Engineer: The target is the PTS family cellobiose porter component IIA, from the Terrabacteria group: MDGLELVAFQIISSVGTARSCYIEAIQEAKNGNFDTAHSLIKEGEENYVTGHHAHAELIQKEANEENIPFSLILMHAEDQLMSAEAFKIIAEEFIEIHQQLQQ

The starting nanobody is: QWQLVESGGGLVQAGGSLRLSCTASGFIFSRITLGWYRQTAGNEREWVAFINGDGFTIYADSVKGRFTISRDNAKNTVYLQMNSLKPEDTAVYYCATMPFSFSQEDSWGQGTPVTVSS

Where do they meet?

Analyst: On a helical face of the target. Its Leu6 and Phe9 form a hydrophobic patch covered by binder Thr33, Trp47, Phe50, Phe56, Ile58 and Met98. Binder Arg31 pairs with target Glu24 and Glu43, and binder Lys64 with target Glu5. Numbering is sequential along each chain. All structures and outcomes here are computed, not measured.

Engineer: With that as the template, what does I51L+F102M do?

Analyst: The mutant ranks about the same, so the template stays. Binder position 51 grazes target Phe9 either way. Met102 loses the contacts Phe102 makes with target Val49 and His53, suggesting that they contribute little in this template.

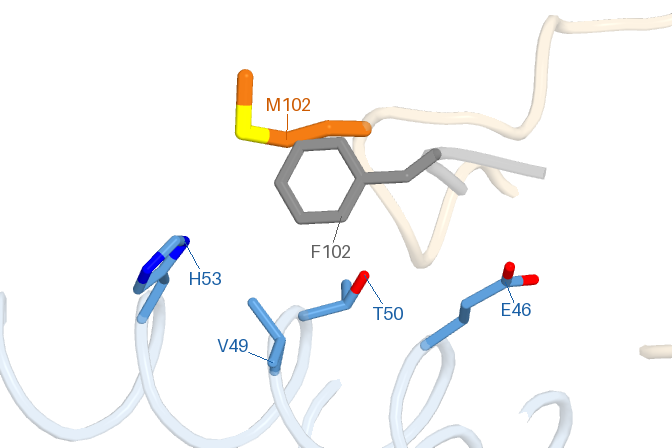
F102M beside target Glu46, Val49, Thr50 and His53, with the old side chain gray, the new one orange and target residues blue. The close-ups each come from a single predicted structure, whose polar contacts are dashed; a bond that most other predictions lack is treated as absent in the text.

Engineer: And F50G+F102L?

Analyst: Predicted binding is essentially unchanged, and neither mutation is kept. Gly50 hardly reaches target Phe9, and Leu102 finds no lasting contact. Binder Met98 also leaves target Gln10, but new contacts from binder Thr33 to target Ser13 and binder Asp61 to target Asp2 may compensate.

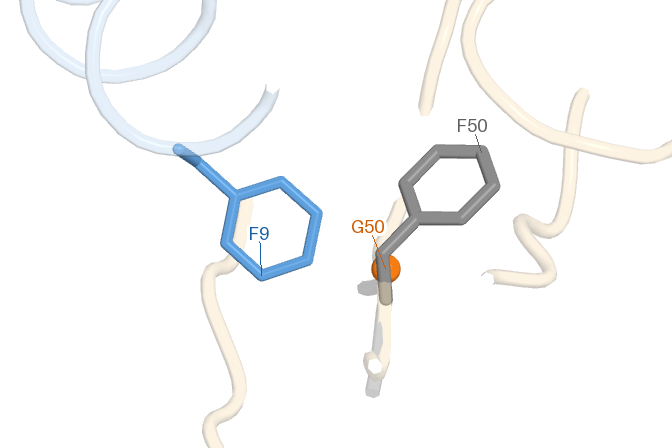
F50G beside target Phe9.

Engineer: What about T33W+N52M+I58A?

Analyst: It ranks far lower and cannot be placed reliably. In the template, Thr33 and Ile58 touch target Phe9, while Asn52 hydrogen-bonds to target Ser13. Tryptophan may crowd the patch, alanine may underfill it, and methionine lacks the bonding amide.

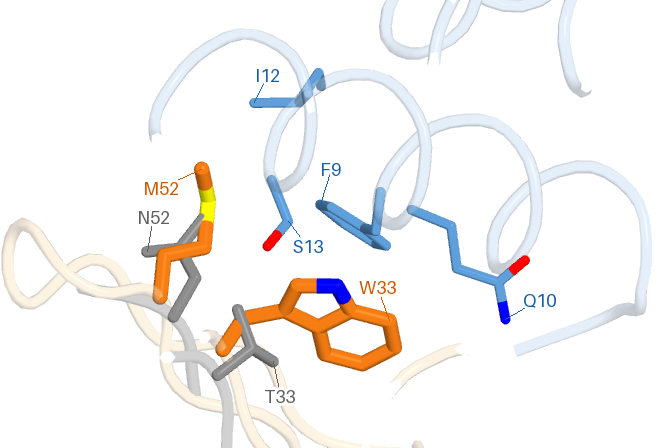
N52M and T33W with target Phe9, Gln10, Ile12 and Ser13.

Engineer: How does I51W+I58N fare?

Analyst: It is a much poorer predicted binder, with an uncertain pose. Binder Ile58 lies against target Glu5, Leu6 and Phe9, a largely greasy surface that probably suits asparagine poorly. Bulky Trp51 could also distort CDR2.

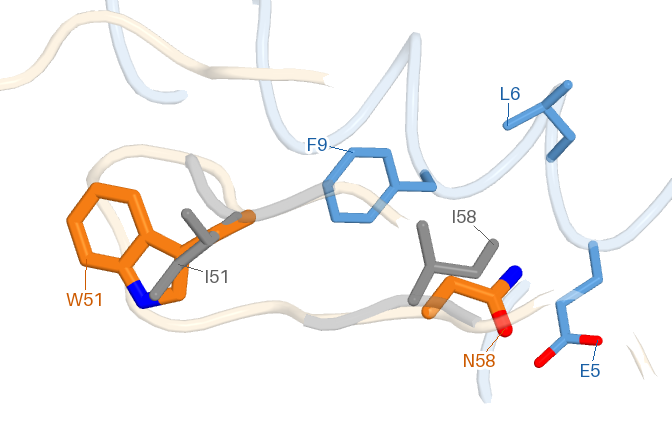
I58N and I51W laid onto the template's pose, near target Glu5, Leu6 and Phe9.

Engineer: And I58F+F102I?

Analyst: The pair is predicted to impair binding severely, leaving no dependable pose. Since binder position 102 tolerates methionine and leucine, I suspect Phe58, whose ring may not fit against target Leu6 and Phe9.

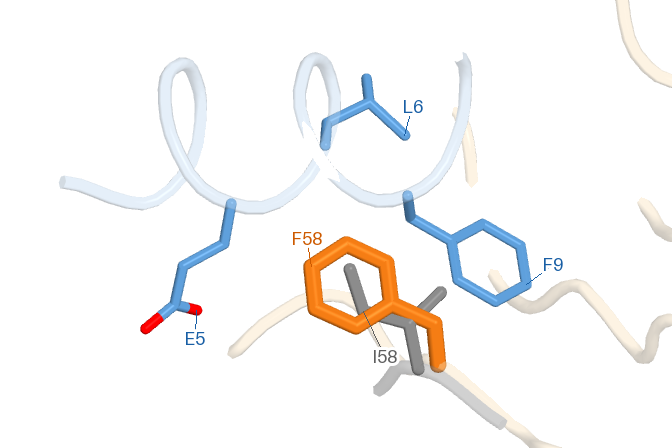
I58F with target Glu5, Leu6 and Phe9.

Engineer: What comes of F50S+I58P+S103K?

Analyst: It ranks far lower, and its placement is unresolved. Binder Phe50 and Ile58 both cover target Phe9, so replacing them may expose the patch, and proline could strain the backbone. Binder Ser103 only brushes target Glu46, and the lysine's effect is unclear.

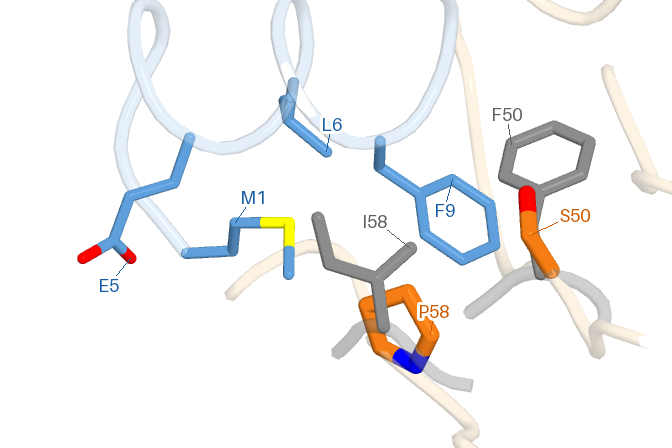
I58P and F50S with target Met1, Glu5, Leu6 and Phe9.

Engineer: What about R31S+M98I?

Analyst: This mutant is predicted to bind more weakly, with no trustworthy pose. Serine cannot replace Arg31's salt bridges to target Glu24 and Glu43. Branched isoleucine may also fit target Leu6, Phe9 and Gln10 less well than flexible Met98.

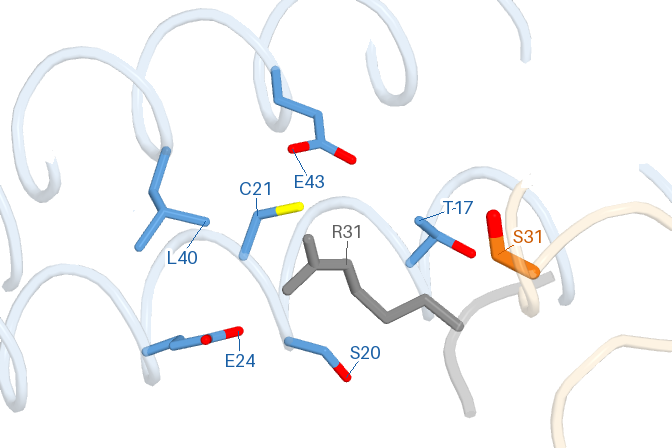
R31S with target Thr17, Cys21, Glu24 and Glu43.

Engineer: And D54E+I58L+F100L?

Analyst: It is a better predicted binder and becomes the template. Binder Asp54 and Phe100 have no steady partners, whereas the longer Glu54 forms a salt bridge with target Arg19. Leu100 settles against target Ser13 and Ser14, with backbone hydrogen bonds to target Ser14 and Thr50. Leu58 keeps isoleucine's contacts. Binder Phe102 also gains a backbone hydrogen bond to target Thr50, so CDR3 may sit more snugly, though no single mutation can take the credit.

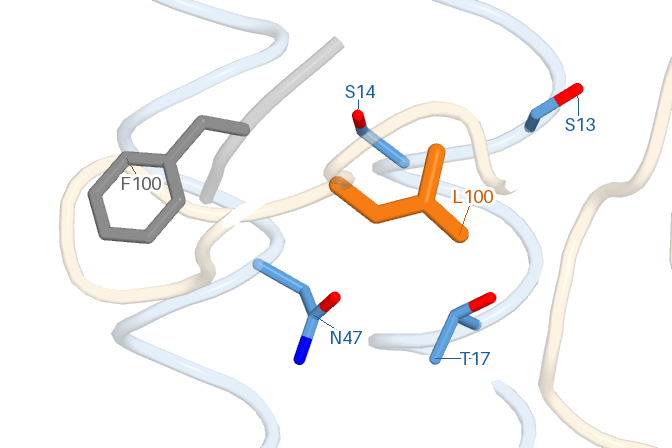
F100L with target Ser13, Ser14, Thr17 and Asn47, the old binder laid onto the new pose.

Engineer: What does S101T+D106T do?

Analyst: It is predicted to improve binding, and both mutations join the template. Like serine, Thr101 rests against target Glu46 and Asn47, while binder position 106 has no steady contact before or after. The contacts don't explain the gain.

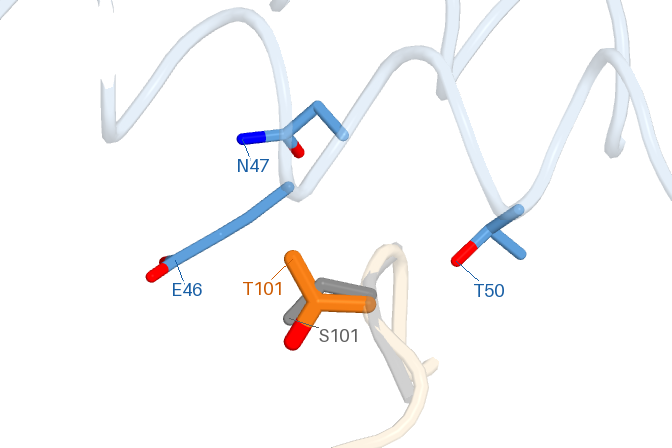
S101T with target Glu46, Asn47 and Thr50.

Engineer: How about I51L+N52S?

Analyst: That ranks lower. Ser52 touches target Phe9 but loses Asn52's hydrogen bond to target Ser13, perhaps because it is too short. That is the likelier cause, since Leu51 still just grazes the target and is tolerated in the earlier mutant.

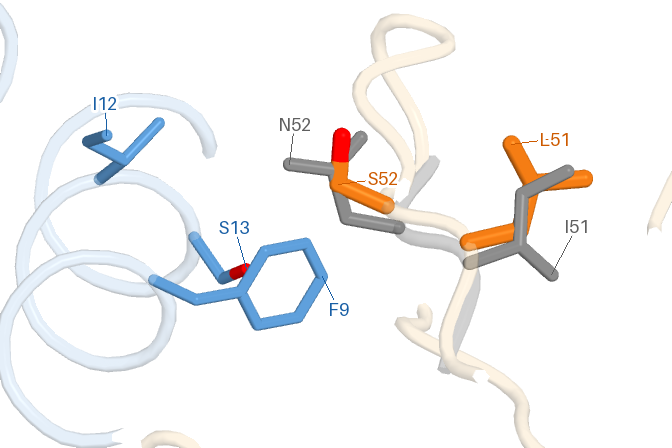
N52S and I51L with target Phe9, Ile12 and Ser13.

Engineer: And I28T+F102P+T106D?

Analyst: These are predicted to diminish binding. Pro102 gives up contacts with target Val49 and His53 and the backbone bond to target Thr50, while binder Leu100 loses its bond to target Ser14. Proline may reshape the loop. Binder positions 28 and 106 make no steady contact, although undoing D106T could matter.

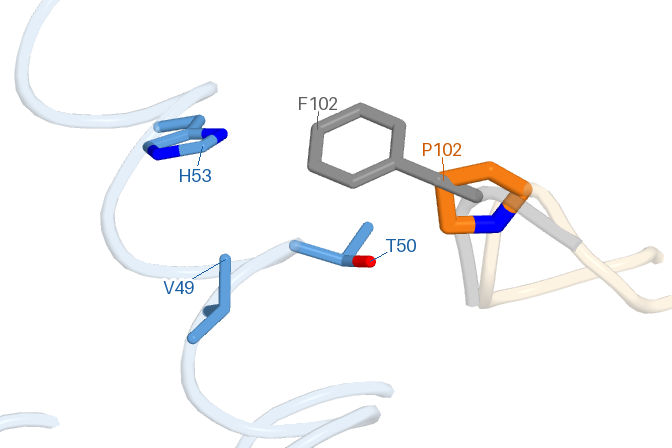
F102P with target Val49, Thr50 and His53.

Engineer: What happens with R31L+L100R?

Analyst: The mutant is predicted to bind far more weakly, and its pose is uncertain. Leu31 cannot pair with the target's glutamates, and a long, charged Arg100 may not fit where leucine meets target Ser13 and Ser14.

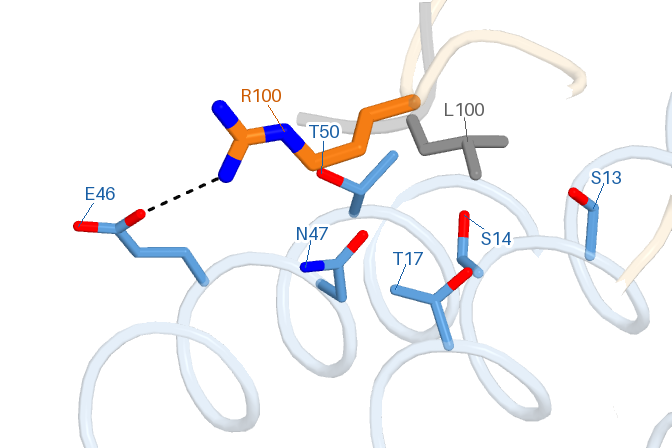
L100R with target Ser13, Ser14, Thr17, Glu46, Asn47 and Thr50.

Engineer: And with R31I+N52V+E54T?

Analyst: It ranks much lower, with no reliable placement. The binder loses the side chains that pair with target Glu24, Glu43 and Arg19 and hydrogen-bond to target Ser13. Removing these polar anchors together plausibly explains the drop.

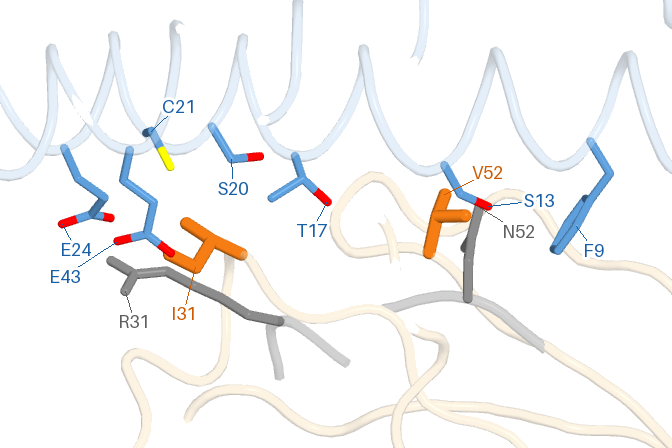
R31I and N52V with target Phe9, Ser13, Cys21, Glu24 and Glu43.

Engineer: What about T101D+F102W?

Analyst: It is a far poorer predicted binder. Asp101 leaves target Glu46 and Asn47, perhaps repelled by the glutamate, and only skims target Thr50. Trp102, possibly too large, holds no steady contact. Binder Leu100 also loses its bond to target Ser14, and binder Trp47 parts from target Leu6.

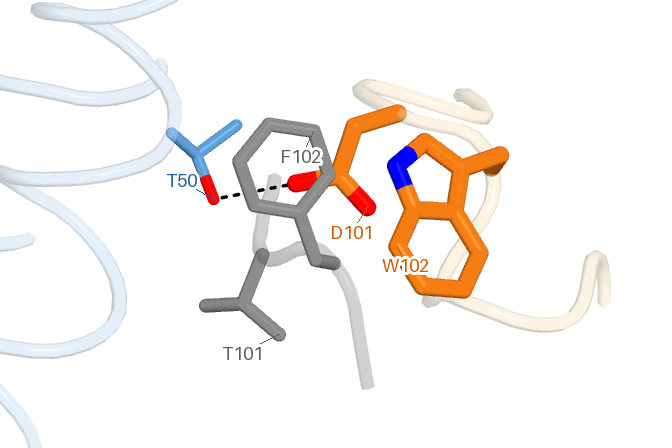
F102W and T101D near target Thr50, the old binder laid onto the new pose.

Engineer: How does F56I+F102E compare?

Analyst: It is predicted to impair binding. Binder Phe56 spans target Phe9, Ile12 and Ile73, but the smaller isoleucine reaches only Phe9. Glu102 trades phenylalanine's contacts for a hydrogen bond to target His53, apparently too little to offset the lost hydrophobic cover.

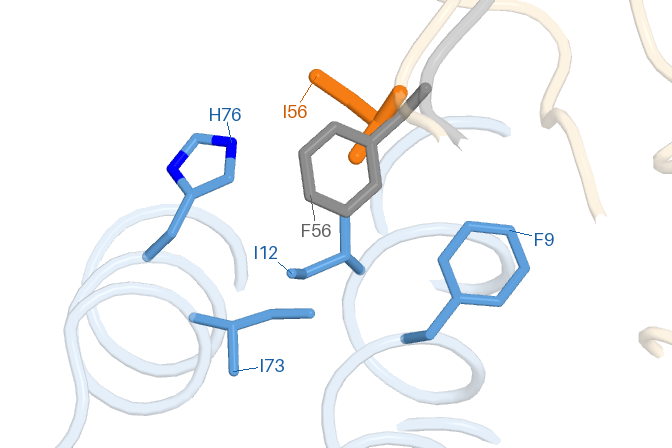
F56I with target Phe9, Ile12, Ile73 and His76.

Engineer: And N52F+F56E+L100T?

Analyst: It ranks far below the template, without a credible pose. Phe52 cannot keep the hydrogen bond to target Ser13, Glu56 would put charge on a hydrophobic surface, and Thr100 may not fill leucine's space. Any of these could contribute.

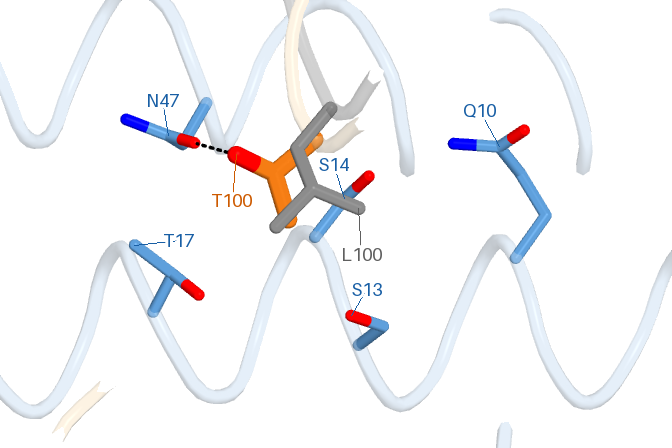
L100T with target Gln10, Ser13, Ser14, Thr17 and Asn47.

Engineer: What does R31N+E54N+T57F do?

Analyst: It is predicted to bind more weakly. Asn31 merely brushes target Thr17, and Asn54 has no steady partner, so the salt bridges at both positions disappear, which probably explains the loss. Binder Asn52 also sits less closely against target Ser13, while binder position 57 remains at the edge of target Phe9.

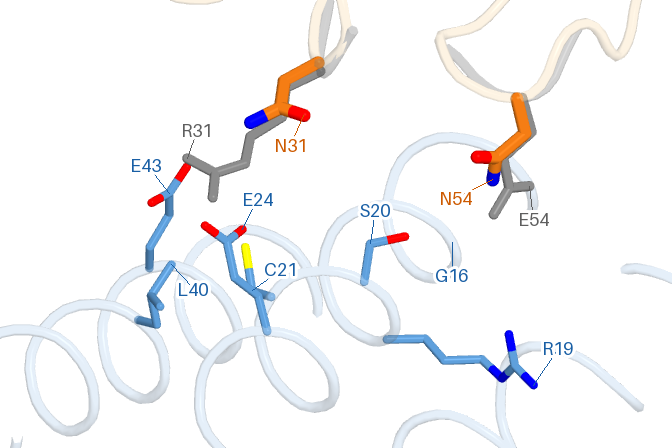
R31N and E54N with target Arg19, Cys21, Glu24 and Glu43.

Engineer: Which design ranks highest overall?

Analyst: The one carrying D54E+I58L+F100L+S101T+D106T. It ranks far higher than the start, with moderate confidence in its predicted interface. Its sequence is: QWQLVESGGGLVQAGGSLRLSCTASGFIFSRITLGWYRQTAGNEREWVAFINGEGFTLYADSVKGRFTISRDNAKNTVYLQMNSLKPEDTAVYYCATMPLTFSQETSWGQGTPVTVSS

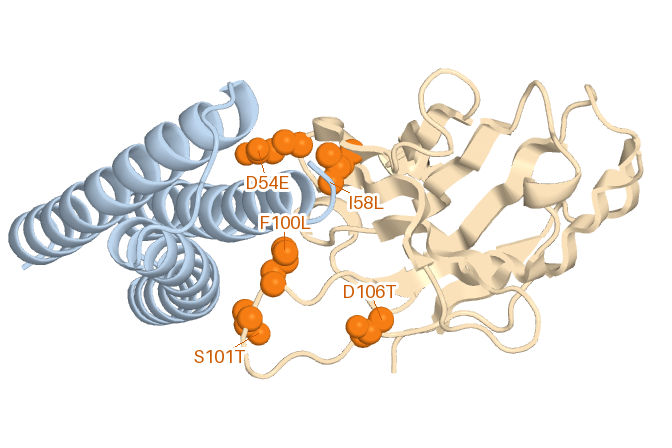
The whole final complex, with the target pale blue, the binder pale orange and side chains that differ from the start as orange spheres.

Engineer: So what does this target want from a binder?

Analyst: The predictions favor fitted hydrophobic cover over target Leu6, Phe9, Ile12 and Ile73, with phenylalanine at binder position 56 and leucine or isoleucine at 58. Around that, they favor matched polar partners: binder Arg31 for target Glu24 and Glu43, binder Glu54 for target Arg19, and binder Asn52 for target Ser13. In CDR3, they favor Leu100, Thr101 and Phe102, with backbone hydrogen bonds to target Ser14 and Thr50.

They argue against neutralizing those salt bridges, shrinking or charging binder position 56, or putting tiny, polar, aromatic or proline residues at 58. Binder positions 50 and 102 tolerate change in the starting template, but once CDR3 makes its backbone bonds, mutants with proline, tryptophan or an acidic residue at 102, or aspartate at 101, rank lower. Every mutant combines mutations, so these preferences for individual positions remain inferences.